The target is a phosphoesterase from Veillonellaceae, and the sequence used may be a single domain of it. Its site combines a strand (V53 to T55), a helix (A42 to Y47), and surrounding loops.

Hmm-free sequence order matters here, so both chains follow.

Target sequence: MMPVYIGVVSDSHGNNSHWQKLTADCPQVKAWFHCGDYCRDAEELAYYTDAPVYTVKGNNDYFDTYKAPDEAIITVDDIRIYMTHGHGRTLKSMAATAQAKGVQLVLFGHTHRTCEERIGDVTLVNPGSIALPRDGRYGTYALCCLENRVIKEVRFFEIL

Starting minibinder, 63 residues: MEKYKVRVRPRDFSGDDAIEIIVESYEIEPLRKGRVLLLLIPNEDDPSSRILVTAAKVEIERI

This is the structural model for those sequences.
Amino acid sequence: MMPVYIGVVSDSHGNNSHWQKLTADCPQVKAWFHCGDYCRDAEELAYYTDAPVYTVKGNNDYFDTYKAPDEAIITVDDIRIYMTHGHGRTLKSMAATAQAKGVQLVLFGHTHRTCEERIGDVTLVNPGSIALPRDGRYGTYALCCLENRVIKEVRFFEIL
Amino acid sequence: MEKYKVRVRPRDFSGDDAIEIIVESYEIEPLRKGRVLLLLIPNEDDPSSRILVTAAKVEIERI
């Protein structure tokens, strides 16, 4: 019935200067997903929003606590979401993992480039880097609209 | 075996807006501004099942 929005960010690399504007621009977000590099930036994001913030370790998370996992599955409105930083992985490899686990949405990072790809029934989303984009001038993030147990839309935005 | 229903939600939502998970155990650390760092352990025998979340509002019910 009502659509649900999740926000996806990644690869902030110690730059927490965008969180206030990000959360102000996206008040509809039910949950934030930070795909790593660095997990402590996800903790900082949580101070700018009342929405929960989920995170996984990236390849450069040397100073993060040992608590953050390398990957996670979170269910939002009956959609199972597999999140991983994606380092050392291909799109096909991540999609295969998702298929094996009955997951239809993969959130990843690492490349600092936005990505929306579909492999079989799996949608893979990389929000790009909020801080250090390799595919444009400005940092990026994604919003995913979930409705009626489907991924209705994936949109990418620049943070200015 | 004890299990817990954990509900994580924005402070400004009510009703069925919570994100819910059933876990075998959890760890919780208070942070500033009323936030908590929550490690969720759905399956003690599967370390890859763990979820780390920072949240403003958490409800935990033993089931």

Every structure and binding outcome here was computed, and none was measured. In the starting model, the binder's fourth strand paired with the target's strand through backbone hydrogen bonds, while binder L31, R32, K33 and R35 gathered around target Y47. Edits always refer to the binder, and each round was compared with the parent, the best design up to that point.

## Round 1

With I19K/R32N engineered into the binder, the target was predicted to find it a far looser partner. In the parent, binder I19 lay against target K30, Y54 and V76, while binder R32 formed a salt bridge with E44 and rested on Y47. The variant could not be placed reliably. A charge in a largely nonpolar patch and a lost salt bridge were both plausible causes.

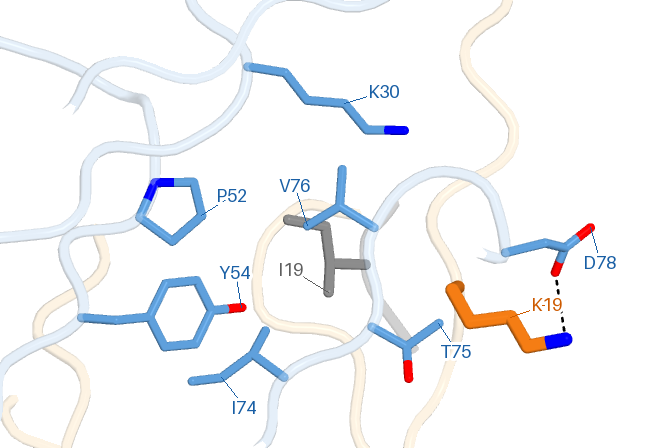
I19K near target K30, Y54 and V76, with the old side chain gray, the new one orange and target residues blue. Dashes in these pictures mark polar contacts in a single prediction; a bond that most other predictions lack is treated as absent in the text.

## Round 2

For R9F/D17G/V53I, the computed consequence was much worse binding. Binder position 9 only grazed the target with either side chain. Glycine at 17 lost the backbone hydrogen bond to target K30, and isoleucine at 53 kept target Y54 but lost P52. Despite a new salt bridge from binder D12 to target K30, the starting design remained the parent.

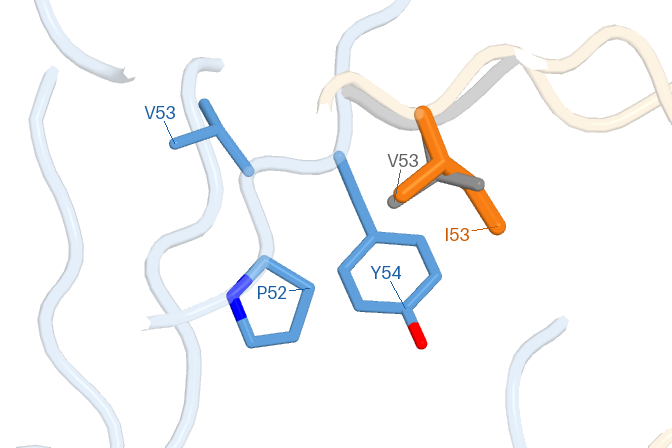
V53I beside target P52, V53 and Y54.

## Round 3

After V53L/T54I, the complex was expected to form more readily. Binder T54 had touched target A46; isoleucine also reached A42 and E43 and kept the backbone hydrogen bond to target V53. Replacing a hydroxyl with more hydrocarbon probably suited this alanine-rich helix face, though the edits were not separated. Binder L53 held target Y54 but not P52. Elsewhere, binder E27 replaced E29 as the salt-bridge partner of target K67, and binder L37 and L39 met Y66 and K67. This variant became the parent.

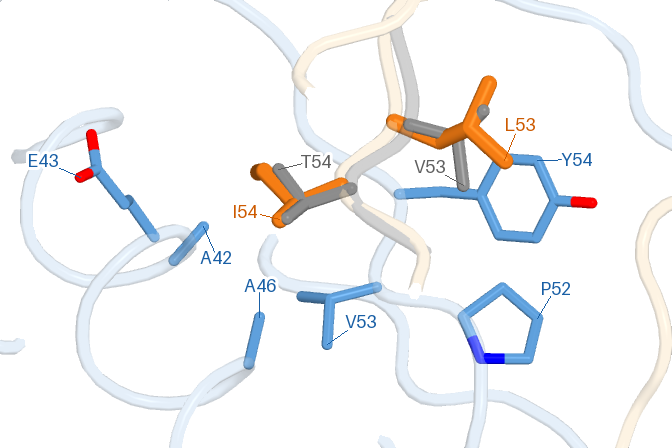
V53L/T54I with target A42, E43, A46, P52 and Y54.

## Round 4

Given R9N, the binder was predicted to be an essentially unchanged partner. Arginine had just brushed target D50, whereas asparagine hydrogen-bonded to its backbone. Such a bond may merely replace one to water, so it need not bring a gain. The parent was kept.

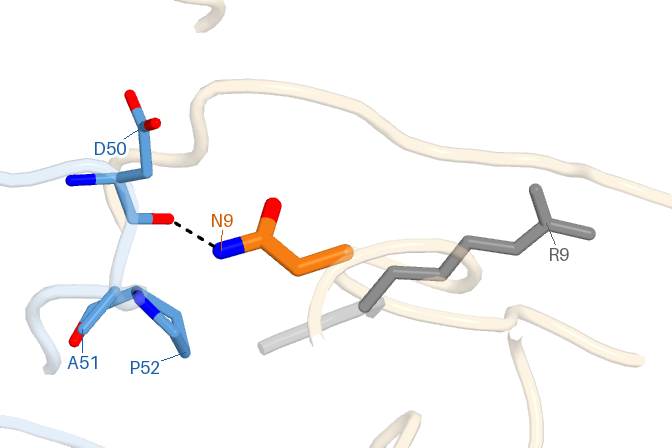
R9N next to target D50, A51 and P52.

## Round 5

The modelled consequence of E27K/L53I/I54L was that binding held, leaving the parent in place. Lysine at 27 gave up the salt bridge to target K67, suggesting that this pair was dispensable. Binder I53 added target P52 to Y54, and binder L54 traded A46 for target V53 while keeping its backbone bond. Similar aliphatic side chains appeared tolerable here.

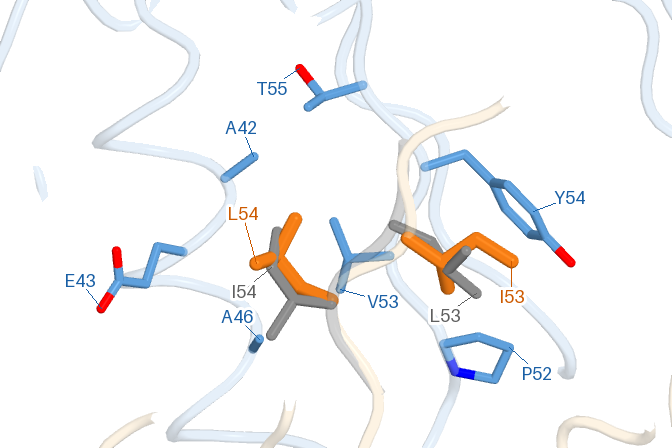
L53I/I54L among target A42, E43, A46, P52, V53 and Y54.

## Round 6

With V8Y/L53M, the complex was predicted to form less readily. Tyrosine at 8 touched target P52 as valine had, and methionine at 53 added P52 to its contact with target Y54. The contacts did not explain the decline, although a bulky ring or a more flexible side chain might have carried a cost.

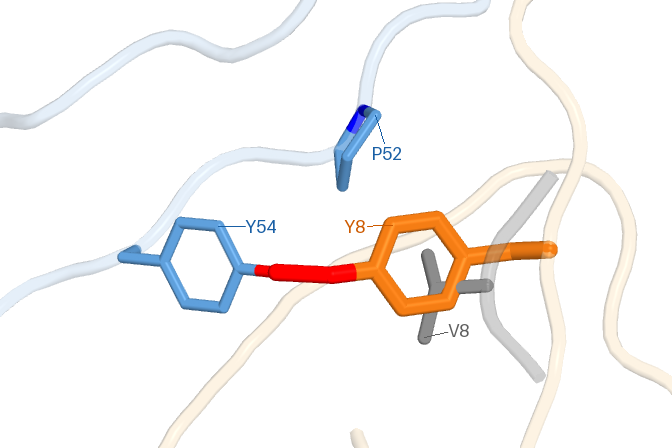
V8Y beside target P52 and Y54.

## Round 7

Carrying G15M/E27D/R32Y, the binder was modelled as a far looser partner, with no trustworthy placement on the target. Binder G15 had made no lasting contact, and the salt bridge from E27 had seemed dispensable in round 5. Suspicion therefore fell on position 32, where tyrosine could not replace arginine's charge pairing with target E44, though this edit was not tested alone.

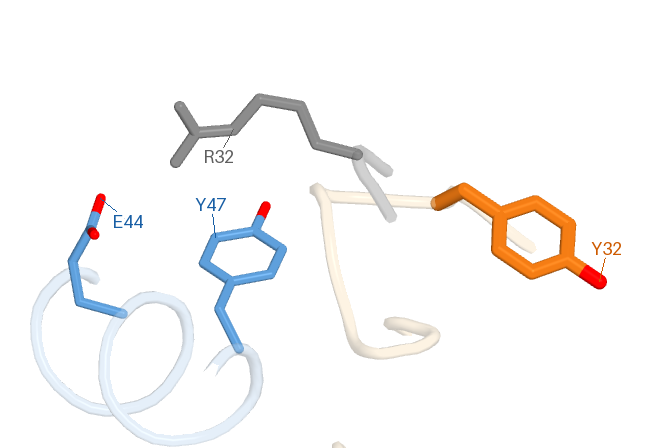
R32Y near target E44 and Y47, with the variant laid onto the earlier design's pose.

## Round 8

Under P10A/F13K/L52E, computed binding worsened. Binder position 10 still touched target K30, and position 13 still had no stable contact. Glutamate at 52 kept the backbone bond to target T55 and gained one to the A68 backbone, but binder positions 52 and 37 both lost Y66. A new polar bond may have been poor compensation for uncovering that ring.

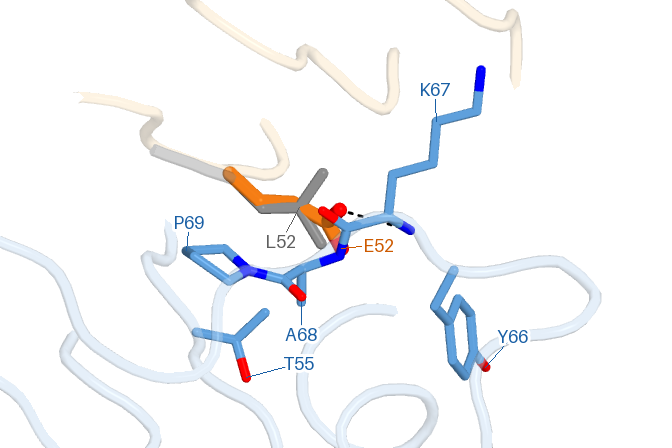
L52E with target T55, Y66, K67 and A68.

## Round 9

Once the binder underwent R32M/L52S, its complex was expected to form much less readily. Methionine at 32 still lay on target Y47 but could not form the salt bridge with E44. Serine at 52 kept the bond to target T55 and added one to the K67 backbone, yet lost Y66. Either loss could have contributed.

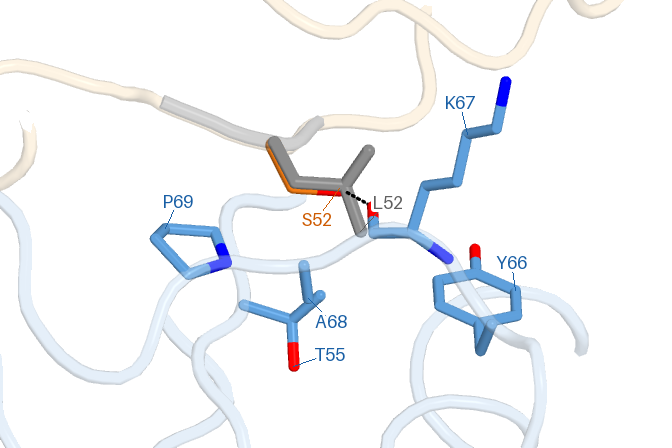
L52S beside target T55, Y66, K67 and A68.

## Round 10

L53V/I54V was predicted to leave the target with about as tight a partner, and the parent stayed. Binder V53 touched target P52 and V53 as well as Y54. Binder V54 lost A42 but kept E43, A46 and its backbone bond. Valine favors strands, and apparently supplied enough nonpolar surface here.

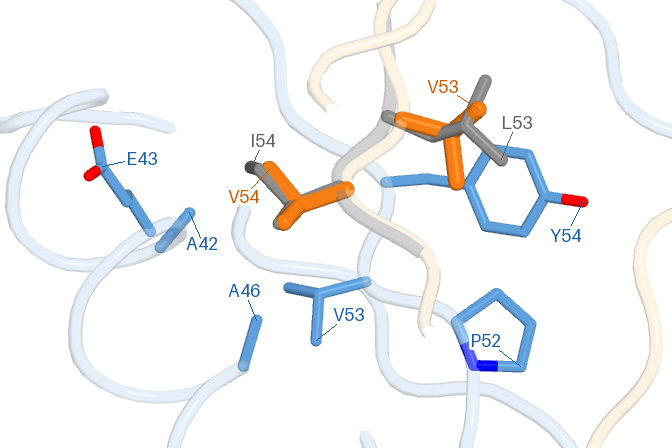
L53V/I54V with target A42, E43, A46, P52 and Y54.

## Round 11

For A18R/K33V/I51T, predicted binding fell sharply, and no dependable complex emerged. In the parent, binder A18 skimmed target K30, binder K33 lay along Y47, and binder I51 sat against Y54 and I74. A smaller, polar threonine would probably cover that last, hydrophobic patch poorly, but any of the edits could have been responsible.

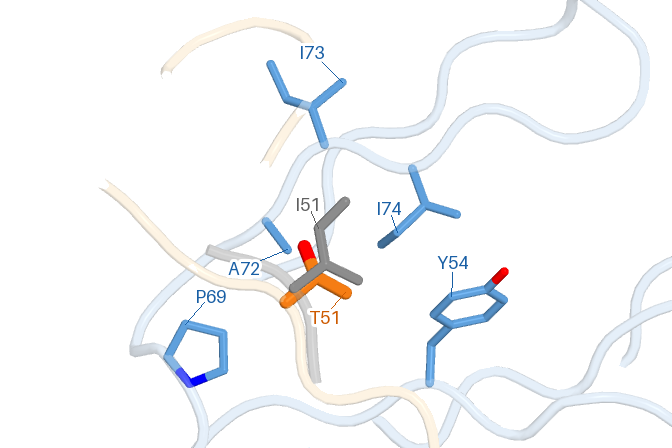
I51T near target Y54, A72 and I74.

## Round 12

With L52R/I54L, the complex was expected to form far less readily, and its arrangement was uncertain. Leucine at 54 had been tolerated in round 5, which pointed toward position 52. There a long, charged arginine replaced the leucine that had rested on target Y66 and A68, close to the positive K67.

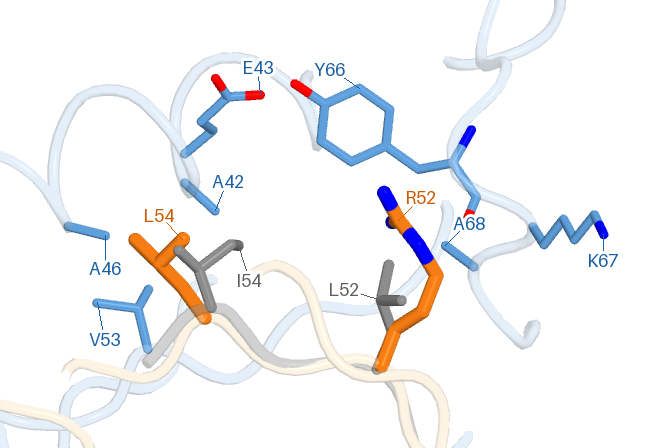
L52R/I54L near target A46, V53, Y66, K67 and A68, with the variant laid onto the earlier design's pose.

## Round 13

With R11Y/G15N/I54L built in, the binder was predicted to be a looser partner. Binder Y11 touched target D50 as arginine had, N15 stayed clear of the target, and L54 kept isoleucine's contacts. The contacts offered no explanation, although removing a positive charge beside D50 may have mattered.

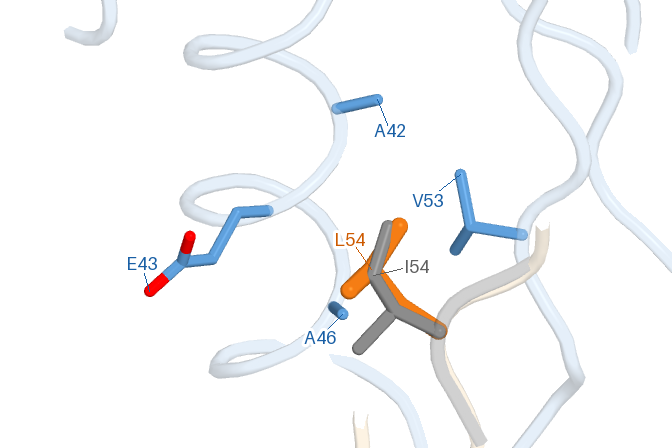
I54L against target A42, E43, A46 and V53.

## Round 14

The computed consequence of D12S/F13M/S14P was improved binding, making this the new parent. None of these binder loop positions had held a stable contact, and afterwards only M13 grazed target Q28. Proline may have stiffened the loop, or removing aspartate may have eased repulsion from target D50, but the contacts did not establish a cause.

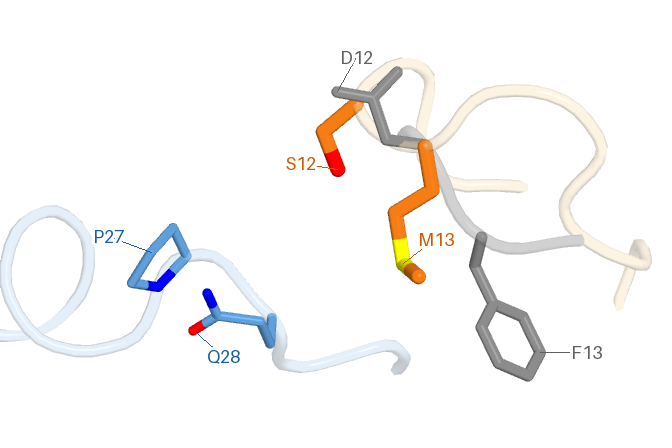
D12S/F13M near target P27 and Q28, with the old binder laid onto the new pose.

## Round 15

After P10A, the complex was predicted to form more readily, and the edit was carried forward. Proline had touched target K30 and A51; alanine touched D50 and A51. Removing the ring may have let the loop settle toward D50. The same edit had been part of round 8's decline, but with other edits and on a different parent.

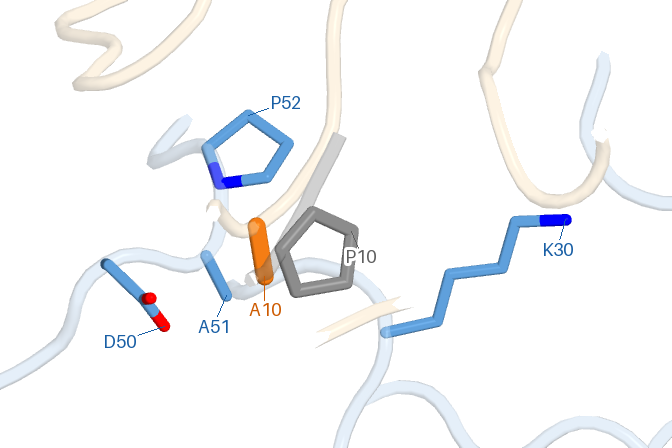
P10A beside target K30, D50, A51 and P52.

## Round 16

With G15P/L53V, the target was expected to find the binder a tighter partner, and this variant became the parent. Valine at 53 regained target P52 alongside Y54, while binder I54 lost A42. Binder P15 made no lasting contact, but nearby M13 now met target K30. Since L53V had been part of a neutral pair in round 10, a more rigid loop was a plausible, unproven explanation.

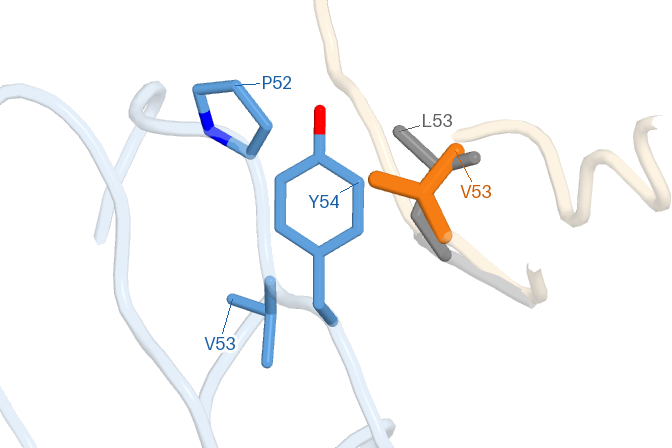
L53V against target P52, V53 and Y54.

## Round 17

For R35V/L52Q, modelled binding became much worse. Binder R35 had hydrogen-bonded to the backbone of target A46 and T49, formed a salt bridge with D50 and leaned on Y47; valine kept only Y47. Glutamine at 52 bonded to the target A68 backbone but lost Y66. Binder R11 also lost its salt bridge to D50, so several anchors went together.

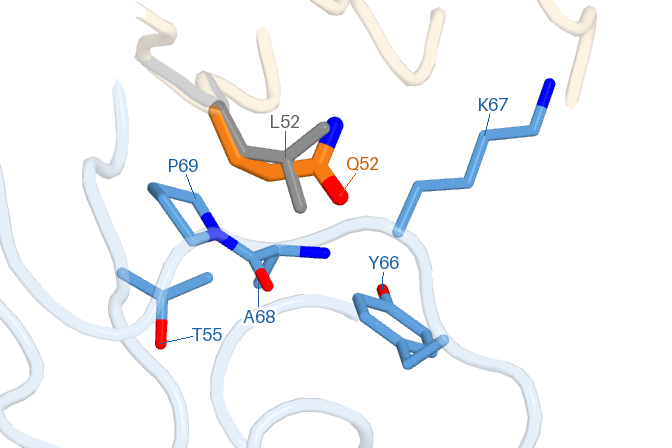
L52Q with target T55, Y66, K67 and A68.

## Round 18

Following D17Q/R35W, the complex was predicted to form less readily. Binder Q17 preserved the backbone bond to target K30. Tryptophan at 35 touched target Y47 and still bonded to the A46 backbone, but lost the T49 bond and the D50 salt bridge, while binder K33 left Y47. Bulk seemed a poor substitute for arginine's charge and hydrogen bonding.

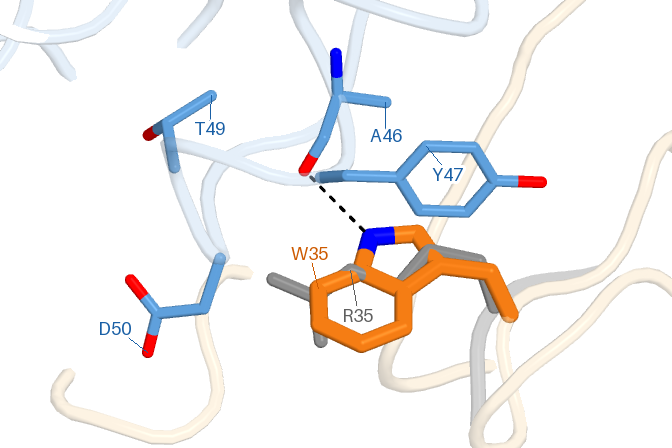
R35W among target A46, Y47, T49 and D50.

## What the target wants

The best design came from round 16 and was predicted to bind far better than the start, with a confidently modelled interface. It carried P10A/D12S/F13M/S14P/G15P/T54I, with position 53 back at valine.

Final sequence: MEKYKVRVRARSMPPDDAIEIIVESYEIEPLRKGRVLLLLIPNEDDPSSRILVIAAKVEIERI

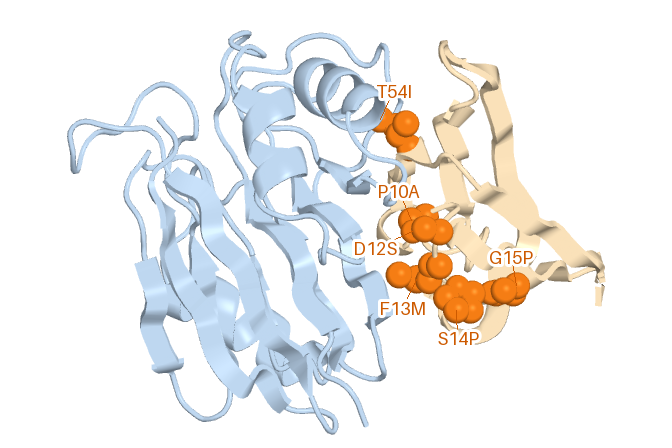
The final complex, with the target pale blue, the binder pale orange and side chains that differ from the start as orange spheres.

The predictions favor a binder strand that pairs with target V53 and T55 and carries aliphatic side chains: I51 against target Y54 and I74, L52 against Y66 and A68, V53 against P52 and Y54, and I54 against E43 and A46. Binder positions 53 and 54 tolerated some exchange among valine, leucine and isoleucine. Binder V8 and I19 extended this nonpolar surface.

Around target Y47, the predictions favor arginines: binder R32 for target E44, and R35 for D50 and the neighboring backbone. In the binder's first loop, they favor alanine at 10, arginine at 11 near target D50, and the proline-containing stretch from 12 to 15.

They argue against polar or charged residues at binder positions 19, 51 and 52, and against replacing R32 or R35, even where a new hydrogen bond appears. Because those edits always came with others, each individual role remains an inference.